Recognition of a bacterial antitoxin by a minibinder

The target is a bacterial antitoxin, or one domain of it: MDAFTIRDLRERTGDLIRDAEQGKLSVITKHGQPVFVAVPFDEALLKEGVGVALAVKLFDDEVVSIGKAARIAGMPQGEFIDHLGALKIPVVRYGKEELQRELAAFE

The starting design is an 82-residue minibinder: SPPSPARILILIVDPDYPFDEEDVAVARNPYVVIMPLPPAERMAEFNRRLRAGGPAMLARLRELPPEEAQEEMRRFLESLLQ

In silico complex, binder last:
């Protein structure tokens, strides 16, 4: 998961803006804790609104589960999954996270 | 065609977040504006106003120096939050 620090905001602003426009920047941390979610002010934000834009970025960055992202977006999970499909964002990542939990259980 | 680069990153924060001096330093960056997540009961109206005024604001921001763009954007977002 790519997370940027408060220092990165001061020292690498151009990289952060570019990454956000490419969907790479979603979470800013302070002392290892997420404190901001970065959303570019662009035509996609105007079309989607803040709740949906936030949910998409948090899910794509693997910060939240599909169910939690749907709740943040304010829509049923099936509808949110359709929305992600229209954006070409894969949902299969949830299966990978579940597999990792299963592997950890074999310790 | 290549998309125009964003002039402003909106940093969304929990409304209960205790703002400190480190956050003040972030707010001085002319390419970012911090705003609280709008309350759920006002989200629909916030988004309606954002959609109504946002296109003009996007165009306006391209014509301004970074510090002025930041201030205009801050005022815009504040007006949406009431």
């Amino acid at each position: 998961m790519d997370a940027f620090t408060i220092r990165d905001l001061r020292e690498r602003t151009g990289d952060l803006i570019r990454d956000a426009e490419q969907g790479k920047l979603s979470v800013i941390t302070k002392h290892g804790q997420p404190v901001f979610v970065a959303v570019p002010f662009d035509e996609a934000l105007l079309k989607e609104g803040v709740g949906v834009a936030l949910a998409v970025k948090l899910f794509d960055d693997e910060v939240v589960s599909i169910g939690k992202a749907a709740r943040i977006a304010g829509m049923p999970q099936g509808e949110f999954i359709d929305h992600l499909g229209a954006l070409k964002i894969p949902v299969v990542r949830y299966g990978k996270e579940e597999l990792q939990r299963e592997l950890a259980a074999f310790e | 065609s290549p998309p125009s680069p964003a002039r402003i990153l909106i940093l969304i924060v929990d409304p209960d977040y205790p703002f400190d001096e480190e956050d003040v330093a972030v707010a001085r960056n002319p390419y970012v504006v911090i705003m609280p997540l709008p309350p759920a009961e006002r989200m629909a109206e916030f988004n309606r106003r954002l959609r109504a005024g946002g296109p003009a604001m996007l165009a306006r921001l391209r014509e301004l120096p970074p510090e002025e763009a930041q201030e205009e954007m801050r005022r815009f977002l504040e007006s949406l939050l009431q």

The site centres on a strand of the target, V35 to V39, which pairs through its backbone with the binder's first strand. On one side lie the target's K30 and the helix bearing L16, I17 and E21. On the other, the binder's second and third helices gather around target F41 and reach toward L46 and V50. All structures and binding effects described here are predictions, and none has been measured.

Each step makes several mutations in the parent, the best binder so far. They are carried forward only if the step improves on that parent.

The first step combines P3→A, in a loop with no lasting hold on the target, and M73→L, where the third helix rests against target F41. Predicted binding is essentially unchanged. A3 stays free and L73 takes over the contact, suggesting that one medium-sized hydrophobic side chain can stand in for another here.

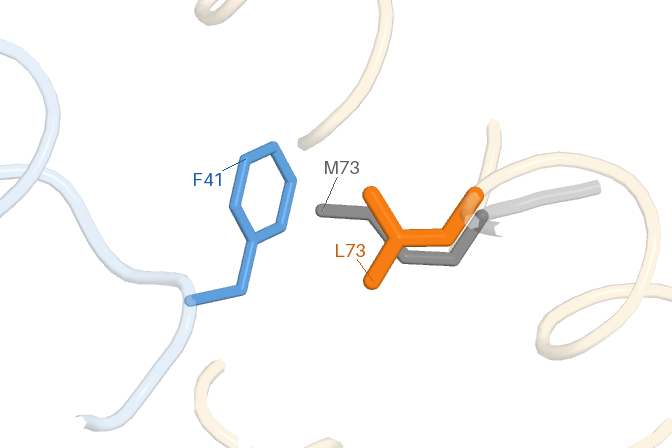
M73→L beside target F41, with the old side chain gray, the new one orange and target residues blue. Dashes in these pictures mark polar contacts in a single prediction; some don't hold up in repeat predictions, and the text doesn't count them.

Next come Y17→Q, I34→T and L58→Q. The tyrosine hydrogen-bonds to target K30 and covers V35 and F36, the isoleucine also meets F36, and the leucine spans target F41, D42, E43 and L46. This variant is predicted to bind more weakly. Q17 only grazes V35, T34 loses contact, and Q58 retains F41 and L46. The polar replacements probably leave F36 poorly covered.

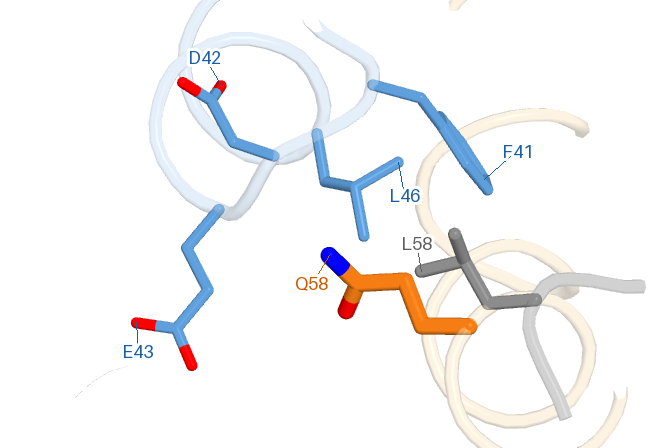
L58→Q with target F41, D42, E43 and L46.

The third step makes L58→K and M73→F, at two positions bordering target F41. The prediction is about level with the parent. Both new residues touch F41, and the lysine hydrogen-bonds to its backbone, perhaps making up for lost contact with D42, E43 and L46. Leucine is apparently not the only option at 58.

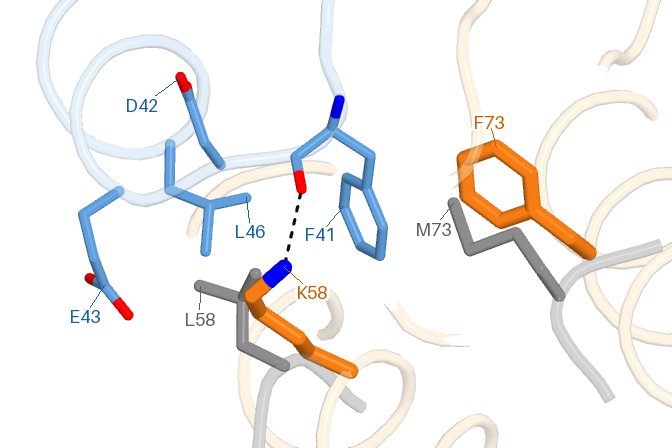
L58→K and M73→F with target F41, D42, E43 and L46.

P3→A and M73→L then return with R49→K, at a second-helix position that does not engage the target. Predicted binding again holds steady. L73 meets target F41 as before, and K49 keeps the positive charge while remaining outside the interface.

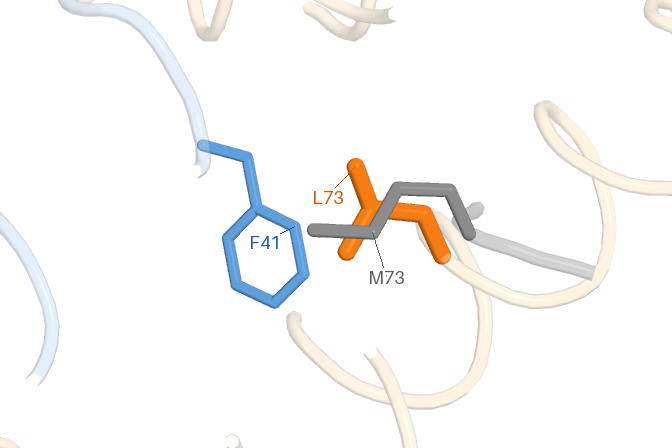
M73→L next to target F41.

The fifth step joins L9→Y, Y17→E and I34→F. Binder L9 lies against target L16, I17 and P40, while Y17 and I34 share target F36. The design is predicted to bind more weakly. Y9 additionally reaches target A20 and F34 preserves the F36 contact, but E17 finds no partner, although its charge might suit K30. Losing the tyrosine ring is a plausible cause.

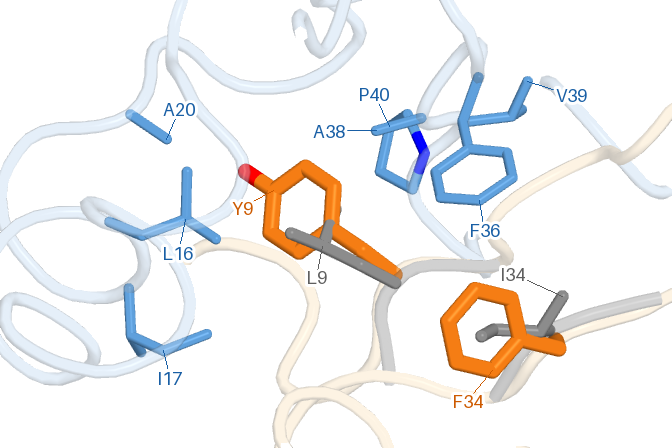
L9→Y and I34→F with target L16, I17, A20, F36 and P40.

S4→G, V13→A and D14→P follow. The serine skims target E21, the valine touches target F36 from the first strand, and the aspartate just beyond it has no partner. The variant is predicted to bind more tightly and becomes the parent. A13 still meets F36, P14 brushes target V35, and G4 is free. Binder R51 gains a hydrogen bond to the backbone of target L46, while binder N29 loses one to target T13. A smaller side chain followed by a rigid proline may seat the strand's end better, though no single mutation can be credited.

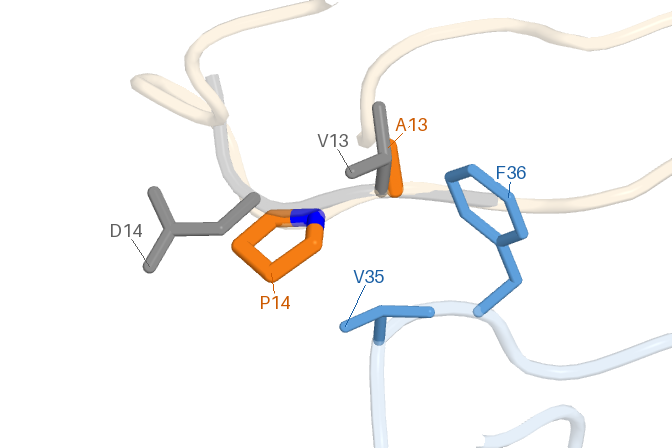
V13→A and D14→P with target V35 and F36.

The seventh step makes D20→A, E22→R and L50→V. D20 forms a salt bridge with target K30, E22 touches target I6 and K30, and L50 leans on target L46. Weaker binding is predicted. A20 and R22 both disengage, binder Y17 loses its hydrogen bond to K30, and the shorter V50 hardly reaches L46. Removing acids and adding a positive charge beside a lysine probably costs electrostatic attraction.

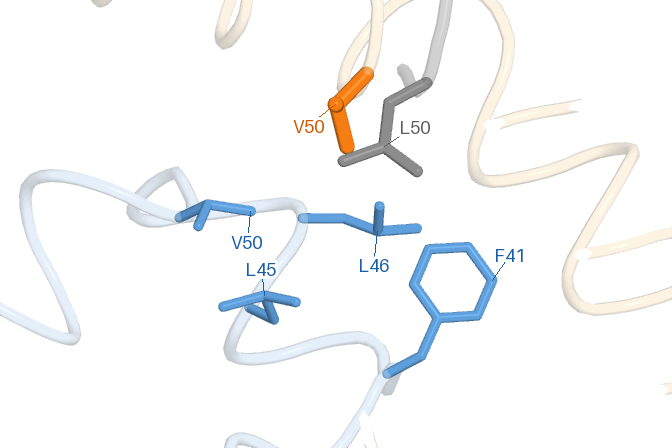
L50→V with target F41, L45, L46 and V50.

A13→W, L37→T and F46→V alter residues facing target F36, L54 and V50, respectively. Together they are predicted to weaken binding. W13 and T37 keep their partners, but binder Y17 no longer covers F36, and V46 makes only a glancing contact with V50. The tryptophan may crowd the tyrosine aside, while the valine leaves hydrophobic surface exposed.

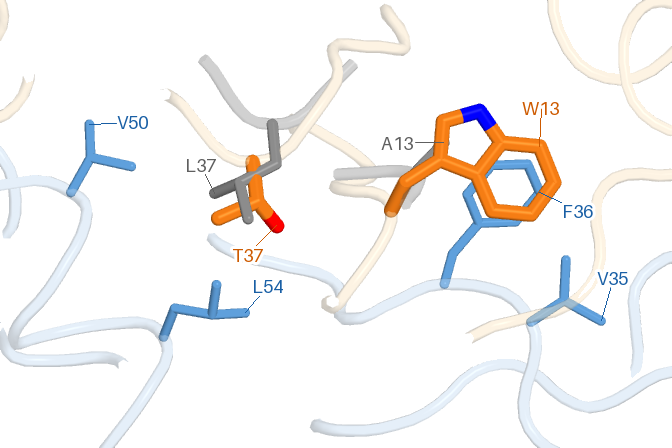
A13→W and L37→T with target V35, F36, V50 and L54.

The ninth step combines Y17→L, G54→D and F76→L. The tyrosine serves target K30, V35 and F36, the glycine sits lightly against target F41 and L46, and the phenylalanine adjoins F41. This design is predicted to bind far more weakly. L17 keeps the hydrophobic contacts but cannot hydrogen-bond to K30, D54 finds no partner, and L76 scarcely reaches F41. Binder R51 also loses its bonds to the backbone of target L46 and K47. Several costs probably add up, including a charge placed near hydrophobic side chains.

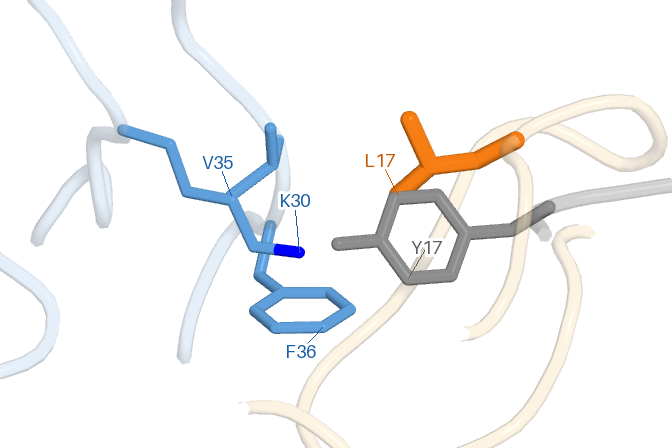
Y17→L with target K30, V35 and F36.

Next, I12→V is paired with G54→E. The isoleucine bonds through its backbone to target V37 and touches V39, and the glycine is close to target F41 and L46. Predicted binding weakens. V12 preserves the strand pairing but trades V39 for target L54, and E54 lies against L46. With both acids at binder position 54 appearing in weaker designs, this spot may be too tight or too hydrophobic for a carboxylate.

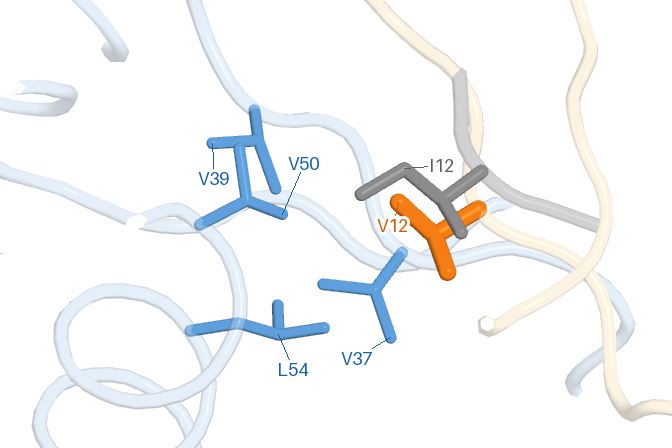
I12→V with target V37, V39, V50 and L54.

The eleventh step makes A6→L, I12→T and E22→D. A6 has a backbone hydrogen bond to target E21, I12 meets target V37 and V39, and E22 touches target I6 and K30. The predicted affinity stays much the same. L6 adds contact with target I17, E21 and P40, and T12 keeps its partners while adding a hydrogen bond to the V37 backbone. D22 retains the charge but little of the contact, so gains and losses may cancel.

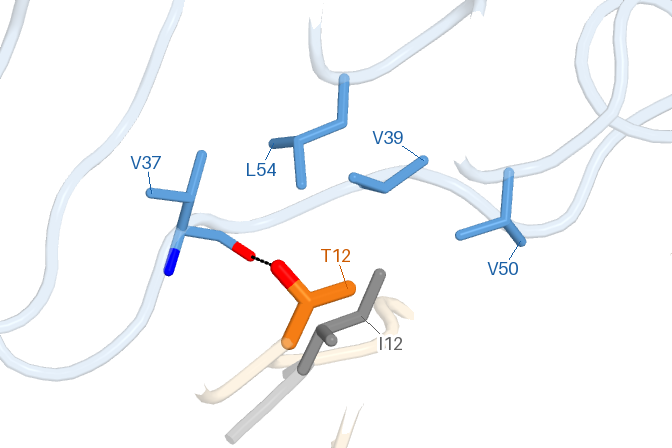
I12→T with target V37, V39, V50 and L54.

In A25→W, P38→I and M57→F, the first two residues only brush target R10 and V50, respectively, and the methionine rests on target F41. The result is predicted to bind more weakly. W25 now lies against R10 and F57 keeps F41, but I38 loses contact and binder L9 parts from target A38 and V39. The proline may help shape its loop, though the contacts offer no clear explanation.

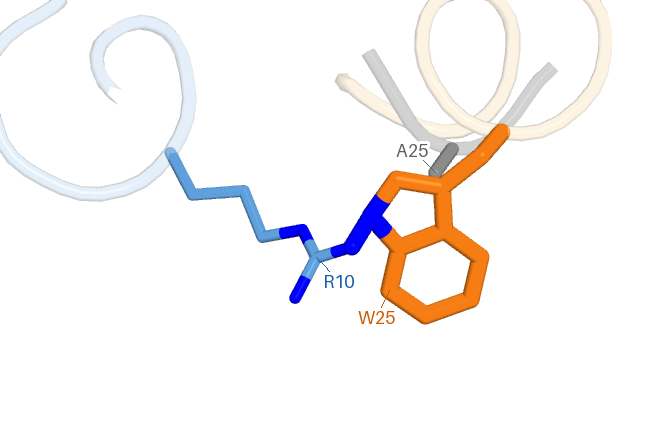
A25→W beside target R10.

The thirteenth step introduces E21→A, at a binder position without a target partner, and M57→Q and M73→L, both bordering target F41. Little change in binding is predicted. A21 remains free, and Q57 and L73 both touch the ring. Position 57 apparently tolerates a polar side chain of similar length.

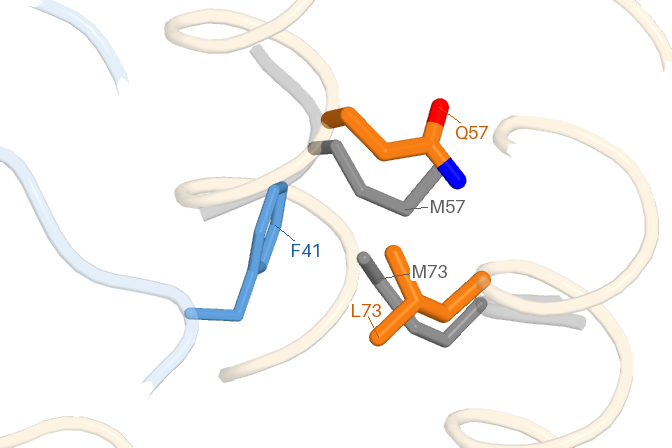
M57→Q and M73→L around target F41.

P3→A is then paired with I8→P. P3 is unengaged, whereas I8, just before the first strand, shares a backbone hydrogen bond with target F41. The pair is predicted to bind more tightly and is carried forward. A3 stays free, and P8 gives up the bond and only grazes F41. Elsewhere, binder L9 trades target A38 and V39 for A20, binder L11 reaches target I28, and binder E22 forms a salt bridge with target K30. Since P3→A earlier appeared in neutral steps, the new proline is the likelier contributor, perhaps by stiffening the entry to the strand.

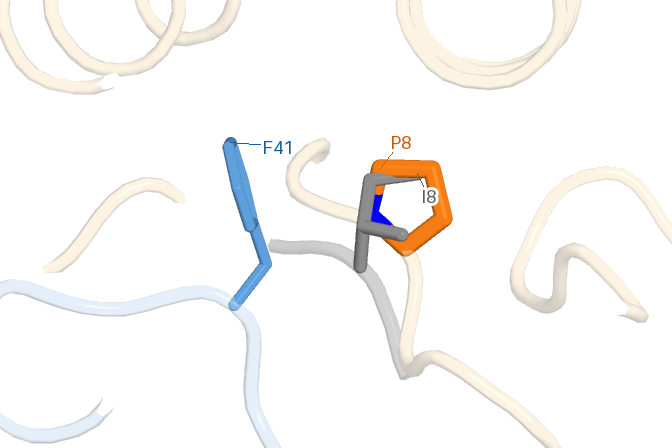
I8→P beside target F41.

The fifteenth step makes R7→Q, I10→S and Y31→L. R7 forms a salt bridge with target E21 and bonds to the F41 backbone. I10 pairs with target V39 and touches F41, and Y31 covers target T13 and I17. Much weaker binding is predicted, with the binder settling in a different position. Q7 and S10 are detached, and L31 now bonds to the F41 backbone. Stripping several anchors at once probably undoes the original strand pairing.

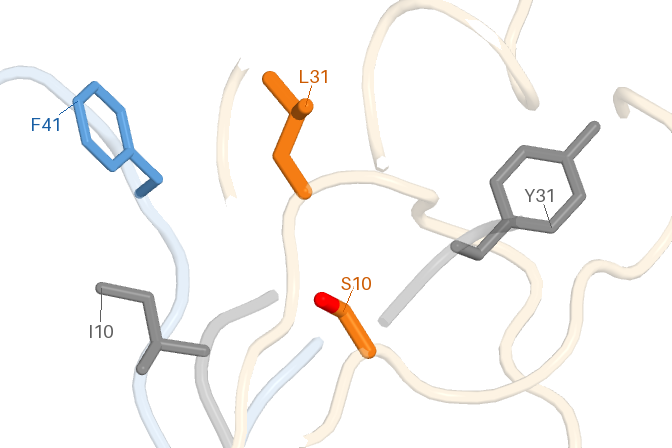
I10→S and Y31→L with target F41, the old binder superimposed on the new pose.

I10→H and M73→A both replace hydrophobic neighbours of target F41. The variant is predicted to bind more weakly. H10 maintains that contact and the backbone pairing with target V39, but A73 no longer reaches the ring. A gap at 73, a more polar residue at 10, or both could account for the loss.

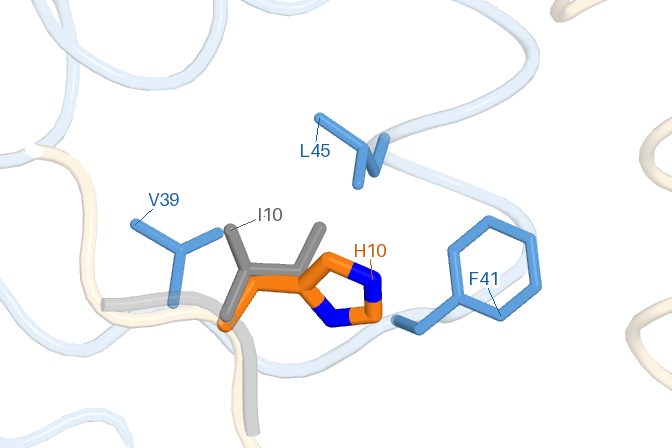
I10→H with target V39, F41 and L45.

The seventeenth step combines A13→Y, M43→Q and N47→L. A13 meets target F36 and M43 meets target G51, while N47 touches target G49 and hydrogen-bonds to the V50 backbone. Predicted binding falls below the parent's. Y13 stays on F36, Q43 bonds to the backbone of target I72, and L47 touches target E48 instead. Leucine cannot reproduce the asparagine's hydrogen bond, and a large ring may again fit poorly at 13.

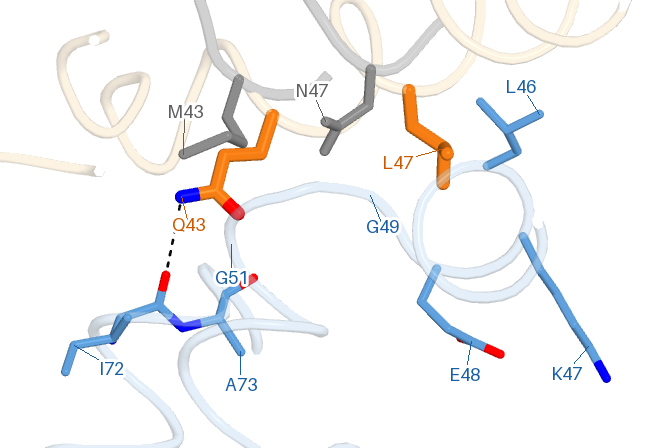
N47→L and M43→Q with target E48, G49, G51 and I72.

P38→L and M73→Y change residues lying lightly against target V50 and more fully against target F41, respectively. This design is predicted to bind more weakly. L38 loses contact, as isoleucine did, and Y73 touches F41 while binder I10 ceases to. Phenylalanine was tolerated at 73 in an earlier parent, so the added hydroxyl or the missing proline is a likelier cause than the ring itself.

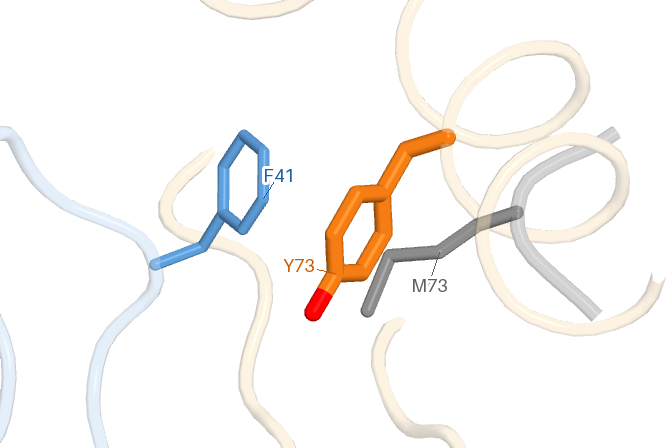
M73→Y beside target F41.

The best design overall comes from the fourteenth step, carries P3→A, S4→G, I8→P, V13→A and D14→P, and is predicted to bind more tightly than the start: SPAGPARPLILIAPPDYPFDEEDVAVARNPYVVIMPLPPAERMAEFNRRLRAGGPAMLARLRELPPEEAQEEMRRFLESLLQ

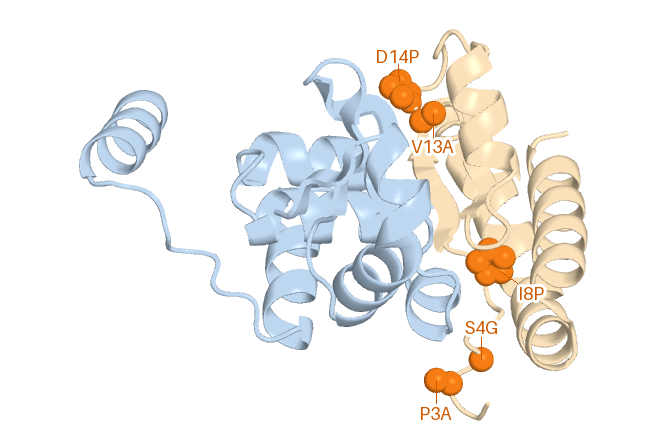
The final complex, with the target pale blue, the binder pale orange and side chains that differ from the start as orange spheres.

Because the mutations come in groups, the preferences of single positions remain inferences. The predictions favor a binder whose residues 10 and 12 pair with the backbone of target V39 and V37, with hydrophobic side chains at 9, 10 and 11 and prolines flanking the strand at 8 and 14. Target F36 appears best served by a small residue at 13, a hydrophobic one at 34 and tyrosine at 17, which also reaches target K30. That lysine suits acids at binder positions 20, 22 and 23.

Around target F41, the favored designs keep phenylalanine at 76 and methionine, leucine or phenylalanine at 73, with more latitude at 57 and 58. They also retain binder R7 opposite target E21, Y31 over target T13 and I17, and F46, N47 and L50 along target L46 to V50. The changes to avoid, on these predictions, are large rings at 13, acids at 54, replacement of Y17 or P38, loss of negative charge near target K30, and shortening of the hydrophobic side chains that cover target F41, L46 and V50.